Acyl carrier proteins ferry growing acyl chains between enzymes, and the target here is one from Pseudomonas, possibly a single domain of the full protein. Its sequence is MDRFAIEKKVIRYVCELAGVEQIAKTDELFSSGRLTSLKALSLIQWMESTFSIAVEGRDISPDNLRSVEAVSRFIELKTSR

The binder is a 71-residue minibinder whose contacts come from three helices and the loop between the second and third. The design we begin with is SIVEEFLKAVERIASKYEDPEVSRLVVEEIKKAAPLLKHLIERIEPEKIESVAKFIVNLQANATKKELANQ

Here is the predicted structure of the unmutated complex.
């Protein structure tokens, strides 16, 4: 699945989870307050089920989860393995 | 239980890395939200509990510090 298709799915889900109509790819998901802390679990578990990937403990970091762009890059890397 | 293990990890990590006032508020907010998200917490694989708790404590601590700065 290409990056653009991944980003579309991530944007749709995150907007639903945050209760917003739109979100920029570079917007901070958590530090901005758009998502509360425990909603990180919703995001991680949704990523695993939607893309059939495993998110390991070492993957759980701001570099991978801070924005739509970061999440999408991580999903792309995990699906290419 | 996974929920008990997760909350113990949250308490330990918050106490280790944050000032007492921030630590107390972080733990309080996570415990307040945990019953609503119990079904997600229960599914955390045991070997991931530490990593998940650390990430969530960090996110909550940042939010708490911003809230305190606005008072």
């Amino acid at each position: 699945m290409d990056r653009f298709a991944i980003e579309k799915k991530v944007i749709r889900y995150v907007c639903e989870l945050a209760g917003v109509e739109q979100i920029a790819k570079t917007d901070e998901l958590f530090s901005s307050g758009r998502l509360t802390s425990l909603k990180a679990l919703s995001l991680i578990q949704w990523m695993e089920s939607t893309f059939s990937i495993a998110v390991e403990g070492r993957d759980i970091s701001p570099d991978n989860l801070r924005s739509v762009e970061a999440v999408s890059r991580f999903i792309e890397l995990k699906t290419s393995r | 239980s996974i929920v008990e293990e997760f909350l113990k990890a949250v308490e330990r990590i918050a106490s280790k890395y944050e000032d007492p006032e921030v630590s107390r508020l972080v733990v309080e907010e996570i415990k307040k939200a945990a019953p609503l998200l119990k079904h997600l917490i229960e599914r955390i694989e045991p070997e991931k509990i530490e990593s998940v708790a650390k990430f969530i404590v960090n996110l909550q601590a940042n939010a708490t510090k911003k809230e305190l700065a606005n008072q």

The chemical problem is a mixed surface. The target offers greasy side chains (L38, L41, I60, P62, L65), but polar ones (S37, S42, Q45, S61) sit among them, and two acids, E48 and E56, lie at one side. A binder has to bury the first kind without stranding the second.

The starting design sets F6 (helix 1) and L37 (helix 2) against the target's L38, and L40 (helix 2) and I44 (loop) against its L41. Helix 3 supplies the rest: K48, S51, V52, F55, I56, L59 and Q60. Throughout, the structures are models, and whether a mutant binds more tightly, less tightly or equally well is a computed judgement, not a measurement. Each mutant is compared with the best design so far, which we call the reference. Try guessing each result once the replacements are named.

The first mutant carries S51Y and F55Y, both in helix 3. In the reference, S51 packs against the target's G57, while F55 fills a pocket formed by A40, I60, S61, P62 and L65. This double mutant has been scored against the reference, and its predicted binding is much worse. The model settles on no reliable placement for either tyrosine, so there are no new contacts to interpret. One inference is that a bulky ring at 51 crowds the surface near G57, but the pair can't be separated here. The reference stays as it is.

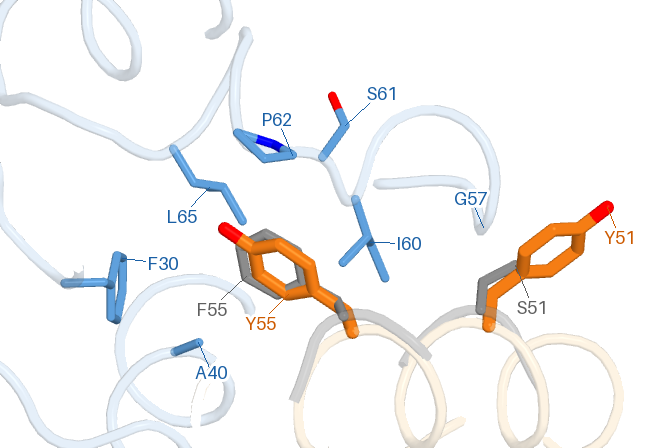
Close-up of S51Y and F55Y, with the old side chains in gray, the new ones in orange and the target's F30, A40, G57, I60, S61, P62 and L65 in blue. In every panel, a dashed line is a polar contact in that particular model; some don't hold up in repeat predictions, and the text doesn't count them.

Next come R43L, late in helix 2, and V52T, in helix 3. R43 makes only slight contact with the target's Q45, and V52 packs against its L41. Judged against the reference, this mutant's modelled hold on the target is far looser. L43 now rests on Q45, but the binder's L40 loses its own packing there, and T52 only grazes L41 and I60. Threonine's polar hydroxyl probably suits that greasy spot less well than valine, though R43L may share the blame. The reference is unchanged.

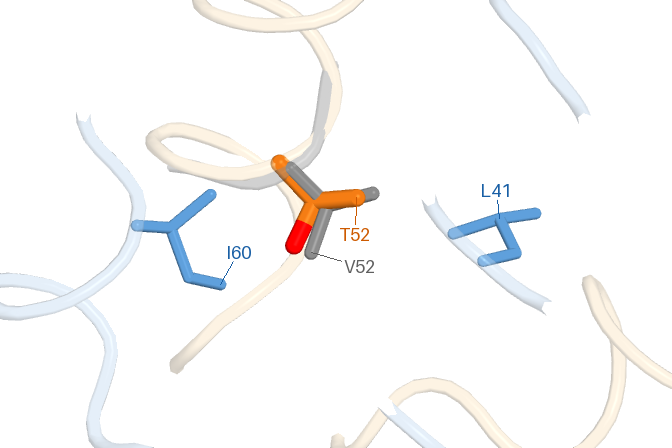
Close-up of V52T, with the target's L41 and I60 drawn.

The third mutant pairs I41L with R43K, both in helix 2. The binder's I41 lightly touches the target's L41, and R43 does the same to Q45. For this pair, predicted binding to the target is lower. The new leucine packs properly on the target's L41, and K43 still brushes Q45. Elsewhere, however, V52 and I56 give up their packing on L41, and K48 gives up E56. Perhaps the reshaped leucine takes room its neighbors were using, so that one contact is gained at the cost of several. The reference stands.

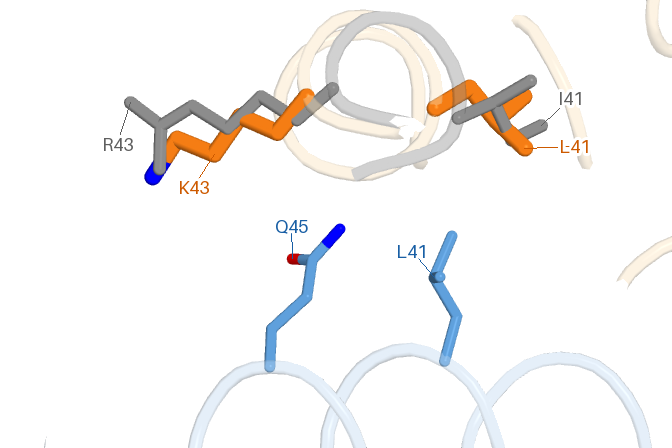
Close-up of I41L and R43K, with the target's L41 and Q45 drawn.

Now I41M is combined with F55R. I41 has its light touch on the target's L41, and F55 sits in the pocket of A40, I60, S61, P62 and L65. Carrying these two replacements, the binder is predicted to form a far weaker interaction than the reference does. Neither new side chain has a trustworthy position in the model. A likely reason is that arginine brings a positive charge to a mostly greasy pocket, but the methionine is not cleared by this test. We keep the reference.

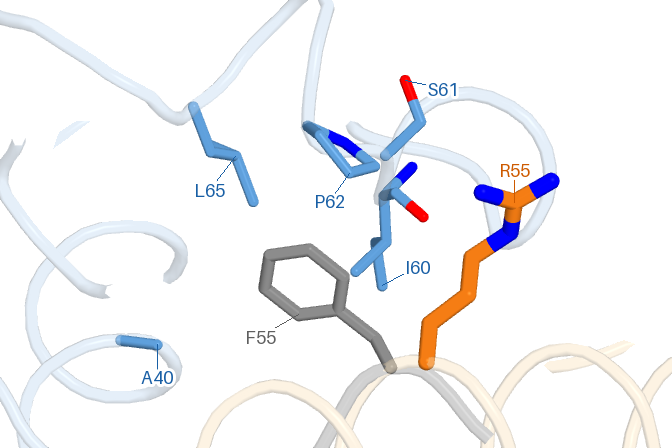
Close-up of F55R, with the target's A40, I60, S61, P62 and L65 drawn.

L40H and I56L come together next. L40 packs on the target's L41, S42 and Q45, and its backbone hydrogen-bonds to Q45. I56, in helix 3, packs on S37, L38 and L41. The computed effect of this pair is unfavorable for binding. H40 keeps every contact that L40 had, whereas L56 holds only L38, and K48 and V52 lose packing on E56 and L41 respectively. The visible losses thus lie away from position 40, which hints at I56L without proving it. The reference does not change.

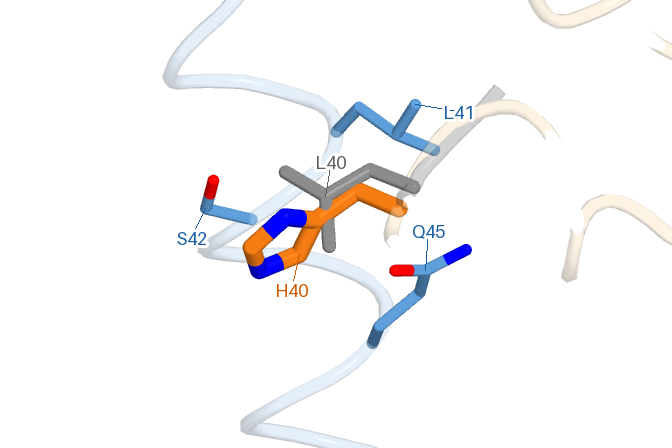
Close-up of L40H, with the target's L41, S42 and Q45 drawn.

A single replacement follows: Q60F, near the end of helix 3, where Q60 hydrogen-bonds to the target's S37. This mutant has been scored against the reference, and its predicted binding is much worse. F60 packs on S37 but cannot hydrogen-bond to it through its side chain, and K48 loses its packing on E56. Leaving a polar serine facing a greasy ring is the probable cost. The reference holds.

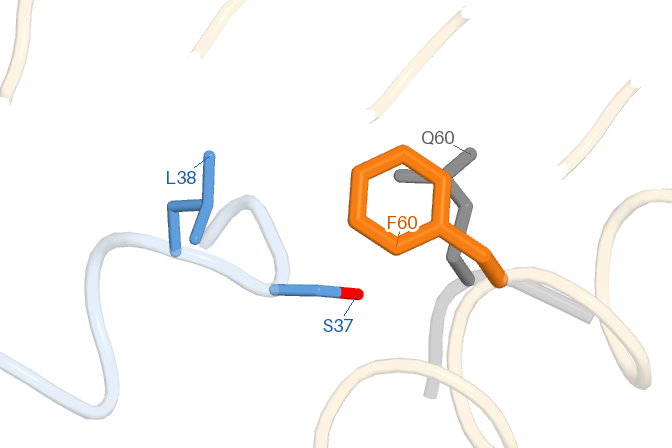
Close-up of Q60F, with the target's S37 and L38 drawn.

V52I and F55Y are both in helix 3. V52 packs on the target's L41, and F55 occupies its five-residue pocket. Judged against the reference, this mutant's modelled hold on the target is firmer. I52 reaches I60 as well as L41, while Y55 keeps all five of F55's contacts. The binder's I41 now packs on L41 and Q60 packs on S37, although K48 loses E56 and I56 loses L41. The extra greasy bulk of isoleucine plausibly helps, but the pair was tested together, so neither replacement can claim the gain. Both are carried forward, and this mutant becomes the reference.

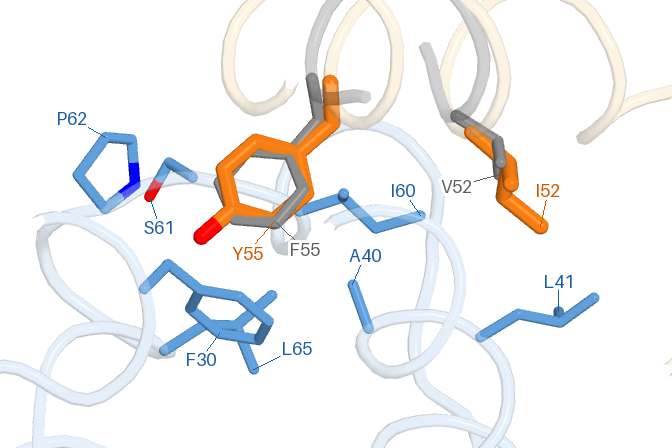
Close-up of V52I and F55Y, with the target's F30, A40, L41, I60, S61, P62 and L65 drawn.

On the new reference, L59M alters a helix 3 residue that packs on the target's F30 and S37. For L59M, predicted binding to the target is much lower. M59 still packs on both residues, and the only listed loss is Q60's packing on S37. The contacts do not explain so large a drop, and it is better to say so than to invent a cause. The reference is kept.

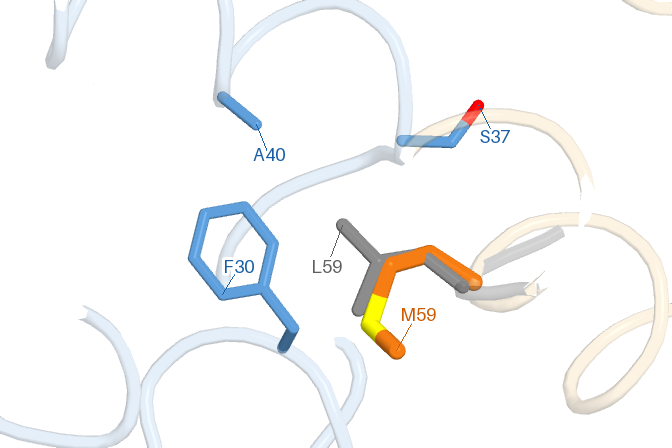
Close-up of L59M, with the target's F30, S37 and A40 drawn.

Y55L and L59W shift bulk from one helix 3 position to another. Y55 fills the pocket of A40, I60, S61, P62 and L65, and L59 covers F30 and S37. Carrying both, the binder is predicted to interact more weakly with the target than the reference does. L55 drops A40 and L65. W59 picks them up, along with P62, but leaves S37, as does Q60's packing. S51 even gains a side-chain hydrogen bond to G57's backbone and packs on I60. A plausible reading is that bulk at 59 does not replace an aromatic ring at 55. The reference remains.

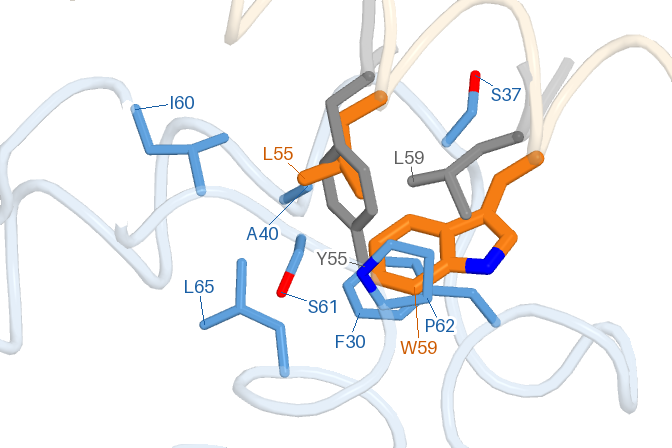
Close-up of Y55L and L59W, with the target's F30, S37, A40, I60, S61, P62 and L65 drawn.

L40S stands alone in helix 2. L40 packs on the target's L41, S42 and Q45, with a backbone hydrogen bond to Q45. The computed effect of L40S is favorable for binding. S40 packs only on L41, but it keeps the backbone bond and adds a hydrogen bond from its side chain to Q45. The likely reason is polarity: a small hydroxyl can answer Q45 where leucine could only lie against it. L40S is carried forward into a new reference.

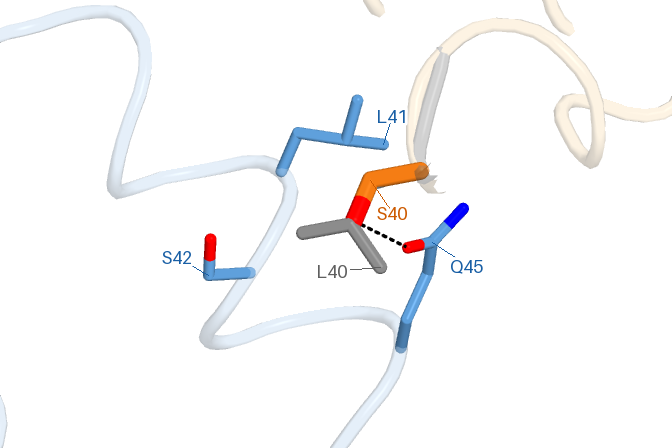
Close-up of L40S, with the target's L41, S42 and Q45 drawn.

The same position is changed again with S40I. In the reference, S40 packs on the target's L41 and bonds to Q45 through both backbone and side chain. This mutant has been scored against the reference, and its predicted binding is worse. I40 keeps the packing and the backbone bond but has no polar group for the second bond. That loss is the probable cause, and it agrees with the previous comparison. The reference keeps its serine.

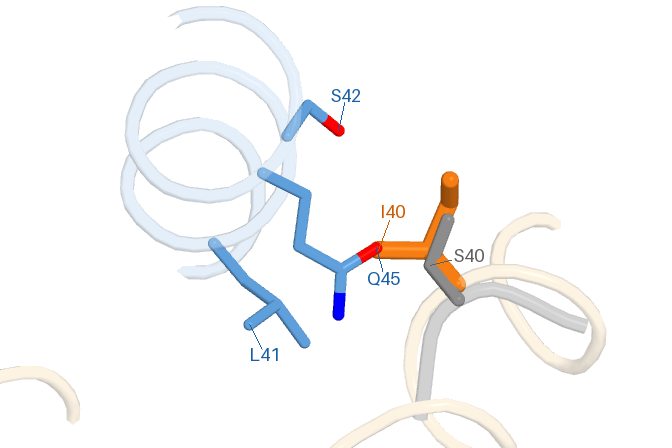
Close-up of S40I, with the target's L41, S42 and Q45 drawn.

I41R is the next single replacement. The binder's I41, in helix 2, packs on the target's L41. Judged against the reference, this mutant's modelled hold on the target is far looser. R41 finds no lasting contact, and S40 loses both its packing on L41 and its side-chain bond to Q45. Presumably a large charged side chain is poorly matched to a leucine, and the disturbance spreads to its neighbor. The reference is retained.

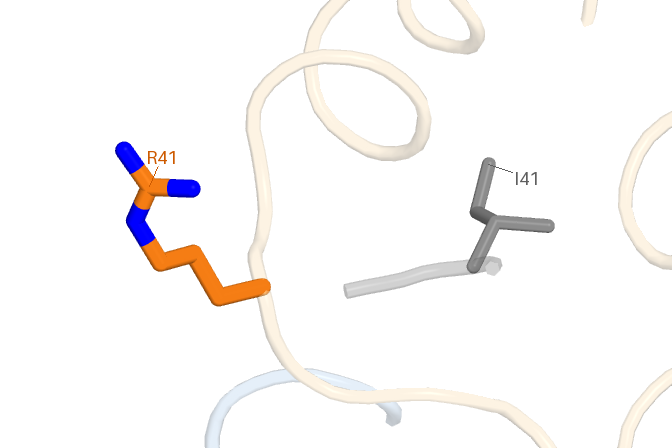
Close-up of I41R, with the old binder laid onto the new pose and no target residue close enough to be drawn.

Y55F restores the phenylalanine of the starting design, and I56L accompanies it. Y55 touches all five pocket residues, and I56 packs on the target's S37 and L38. For this pair, predicted binding to the target is lower. F55 keeps the whole pocket, but L56 loses S37. F6, I41 and Q60 also lose packing, on L38, L41 and S37 in turn. The contact at 55 looks intact, so I56L is the more visible suspect, though not a proven one. The reference stays.

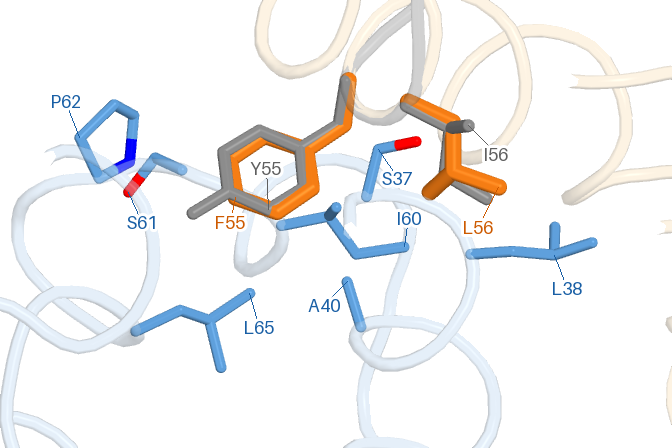
Close-up of Y55F and I56L, with the target's S37, L38, A40, I60, S61, P62 and L65 drawn.

Y55W and Q60D change the pocket residue and the residue that both packs on and hydrogen-bonds to the target's S37. Carrying them, the binder is predicted to hold the target far more weakly than the reference does. W55 keeps the pocket and adds F30. D60 keeps its hydrogen bond but not its packing, and K66, farther along helix 3, loses a side-chain bond to S31's backbone. The added bulk at 55 or the new negative charge at 60 could be responsible, and this test cannot say which. The reference is untouched.

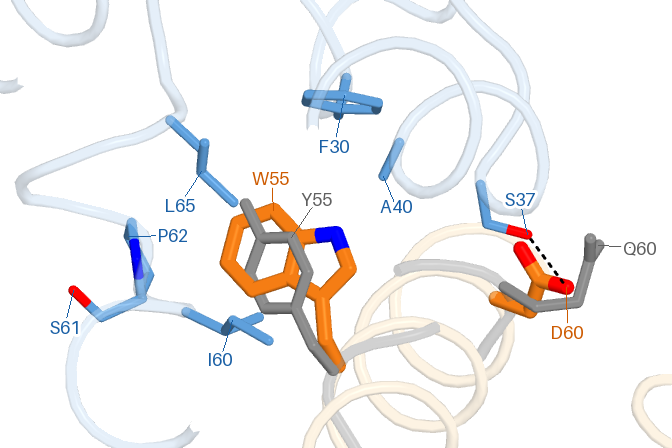
Close-up of Y55W and Q60D, with the target's F30, S37, A40, I60, S61, P62 and L65 drawn.

K48F and S51R sit at the start of helix 3. The binder's K48 forms a salt bridge with the target's E48 and a side-chain hydrogen bond to V55's backbone, and S51 packs on G57. The computed effect of this pair is strongly unfavorable for binding. F48 packs on E56 and G57 instead, while R51 still packs on G57. Losing the positive charge opposite E48 is the likeliest cost, although R51 may add its own. The reference carries on.

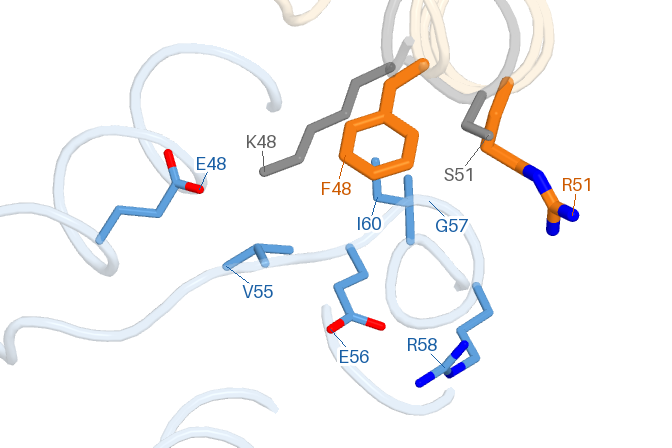
Close-up of K48F and S51R, with the target's E48, V55, E56, G57, R58 and I60 drawn.

I52M and I56Y replace two isoleucines in helix 3. I52 packs on the target's L41 and I60, and I56 on S37 and L38. This mutant has been scored against the reference, and its predicted binding is much worse. The model gives neither new side chain a dependable position, so the contacts offer no explanation. Tyrosine's size at 56 may be too much, but that is a guess about one half of a pair. The reference is unaltered.

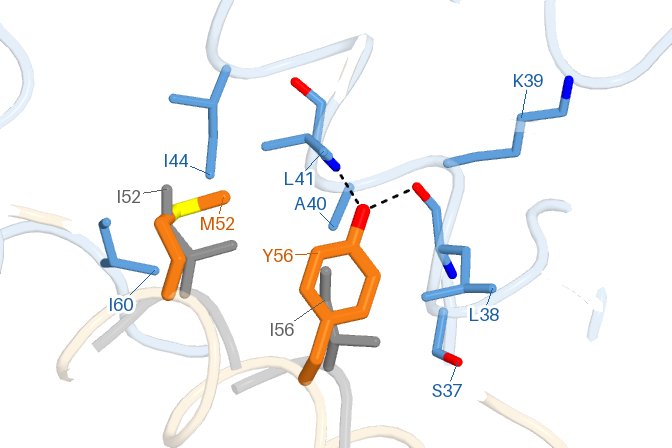
Close-up of I52M and I56Y, with the target's S37, L38, K39, A40, L41, I44 and I60 drawn.

L59V returns to the residue that packs on the target's F30 and S37. Judged against the reference, this mutant's modelled hold is neither firmer nor looser. V59 keeps both contacts, and Y55 now also packs on F30. The smaller side chain is still greasy, which probably accounts for the even result. With no predicted gain, it is not adopted.

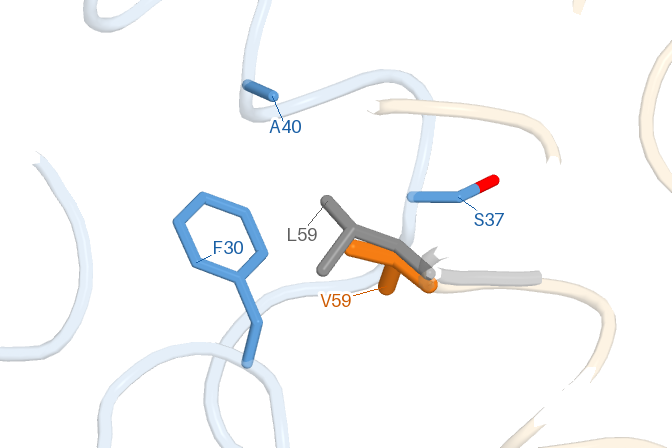
Close-up of L59V, with the target's F30, S37 and A40 drawn.

A34R lies in helix 2, where A34 just grazes the target's L38. For A34R, predicted binding to the target is lower. R34 makes no lasting contact at all. A long, charged side chain probably fits poorly beside a leucine that the small alanine could approach. The reference keeps A34.

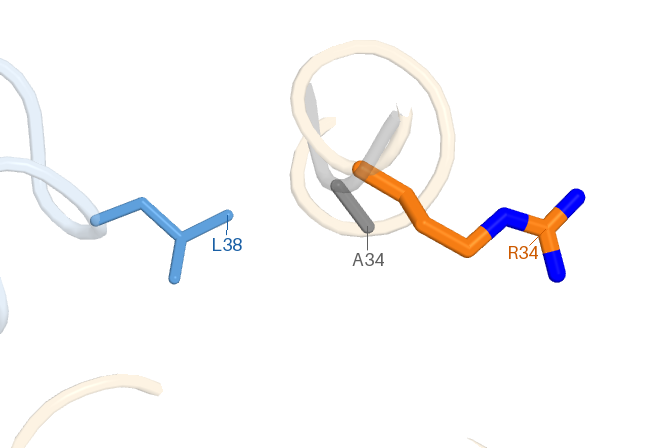
Close-up of A34R, with the target's L38 drawn.

The best design of the series is therefore the starting one with V52I, F55Y and L40S. It is predicted to bind far better than the start, and the model is confident of its interface. Its sequence is SIVEEFLKAVERIASKYEDPEVSRLVVEEIKKAAPLLKHSIERIEPEKIESIAKYIVNLQANATKKELANQ

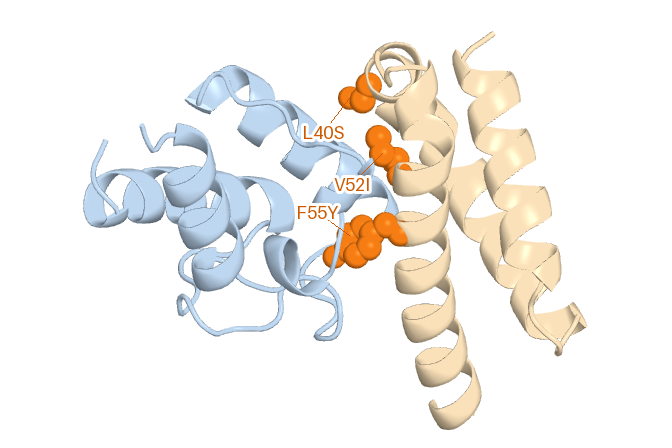
The whole final complex, with the target in pale blue, the binder in pale orange and the side chains that differ from the start as orange spheres.

What does this target want from a binder? The predictions favor a greasy core with a few well-placed polar contacts. Around the target's L38 and L41, the binder uses F6, L37, I41, I44, I52 and I56. At 41, arginine alone is strongly disfavored, while leucine and methionine appear only in losing pairs. At 52, isoleucine belongs to a winning pair, and threonine and methionine to losing ones. At 56, isoleucine is the safe choice, since leucine and tyrosine fare badly, though always in company. F6, L37 and I44 were never varied.

The pocket of A40, I60, S61, P62 and L65 takes an aromatic ring at 55. Tyrosine is in the best design, yet its advantage over phenylalanine is never isolated. Arginine and leucine there occur only in weaker pairs. Beside it, position 59 accepts leucine or valine equally, but not methionine, for reasons the contacts leave open.

The polar positions are more particular. Position 40 wants a small side chain that can hydrogen-bond to Q45, and serine beats both leucine and isoleucine in clean comparisons. Position 60 wants an uncharged polar side chain for S37: phenylalanine alone is much worse, and aspartate is doubtful. Position 48 wants a positive charge facing E48, and 51 seems to want something small beside G57, though both lessons rest on paired replacements. At 34, alanine is favored over arginine. Above all, avoid placing charge against the leucines, and do not judge a replacement by its own contacts alone, because several mutants gain one and are still predicted to bind less well.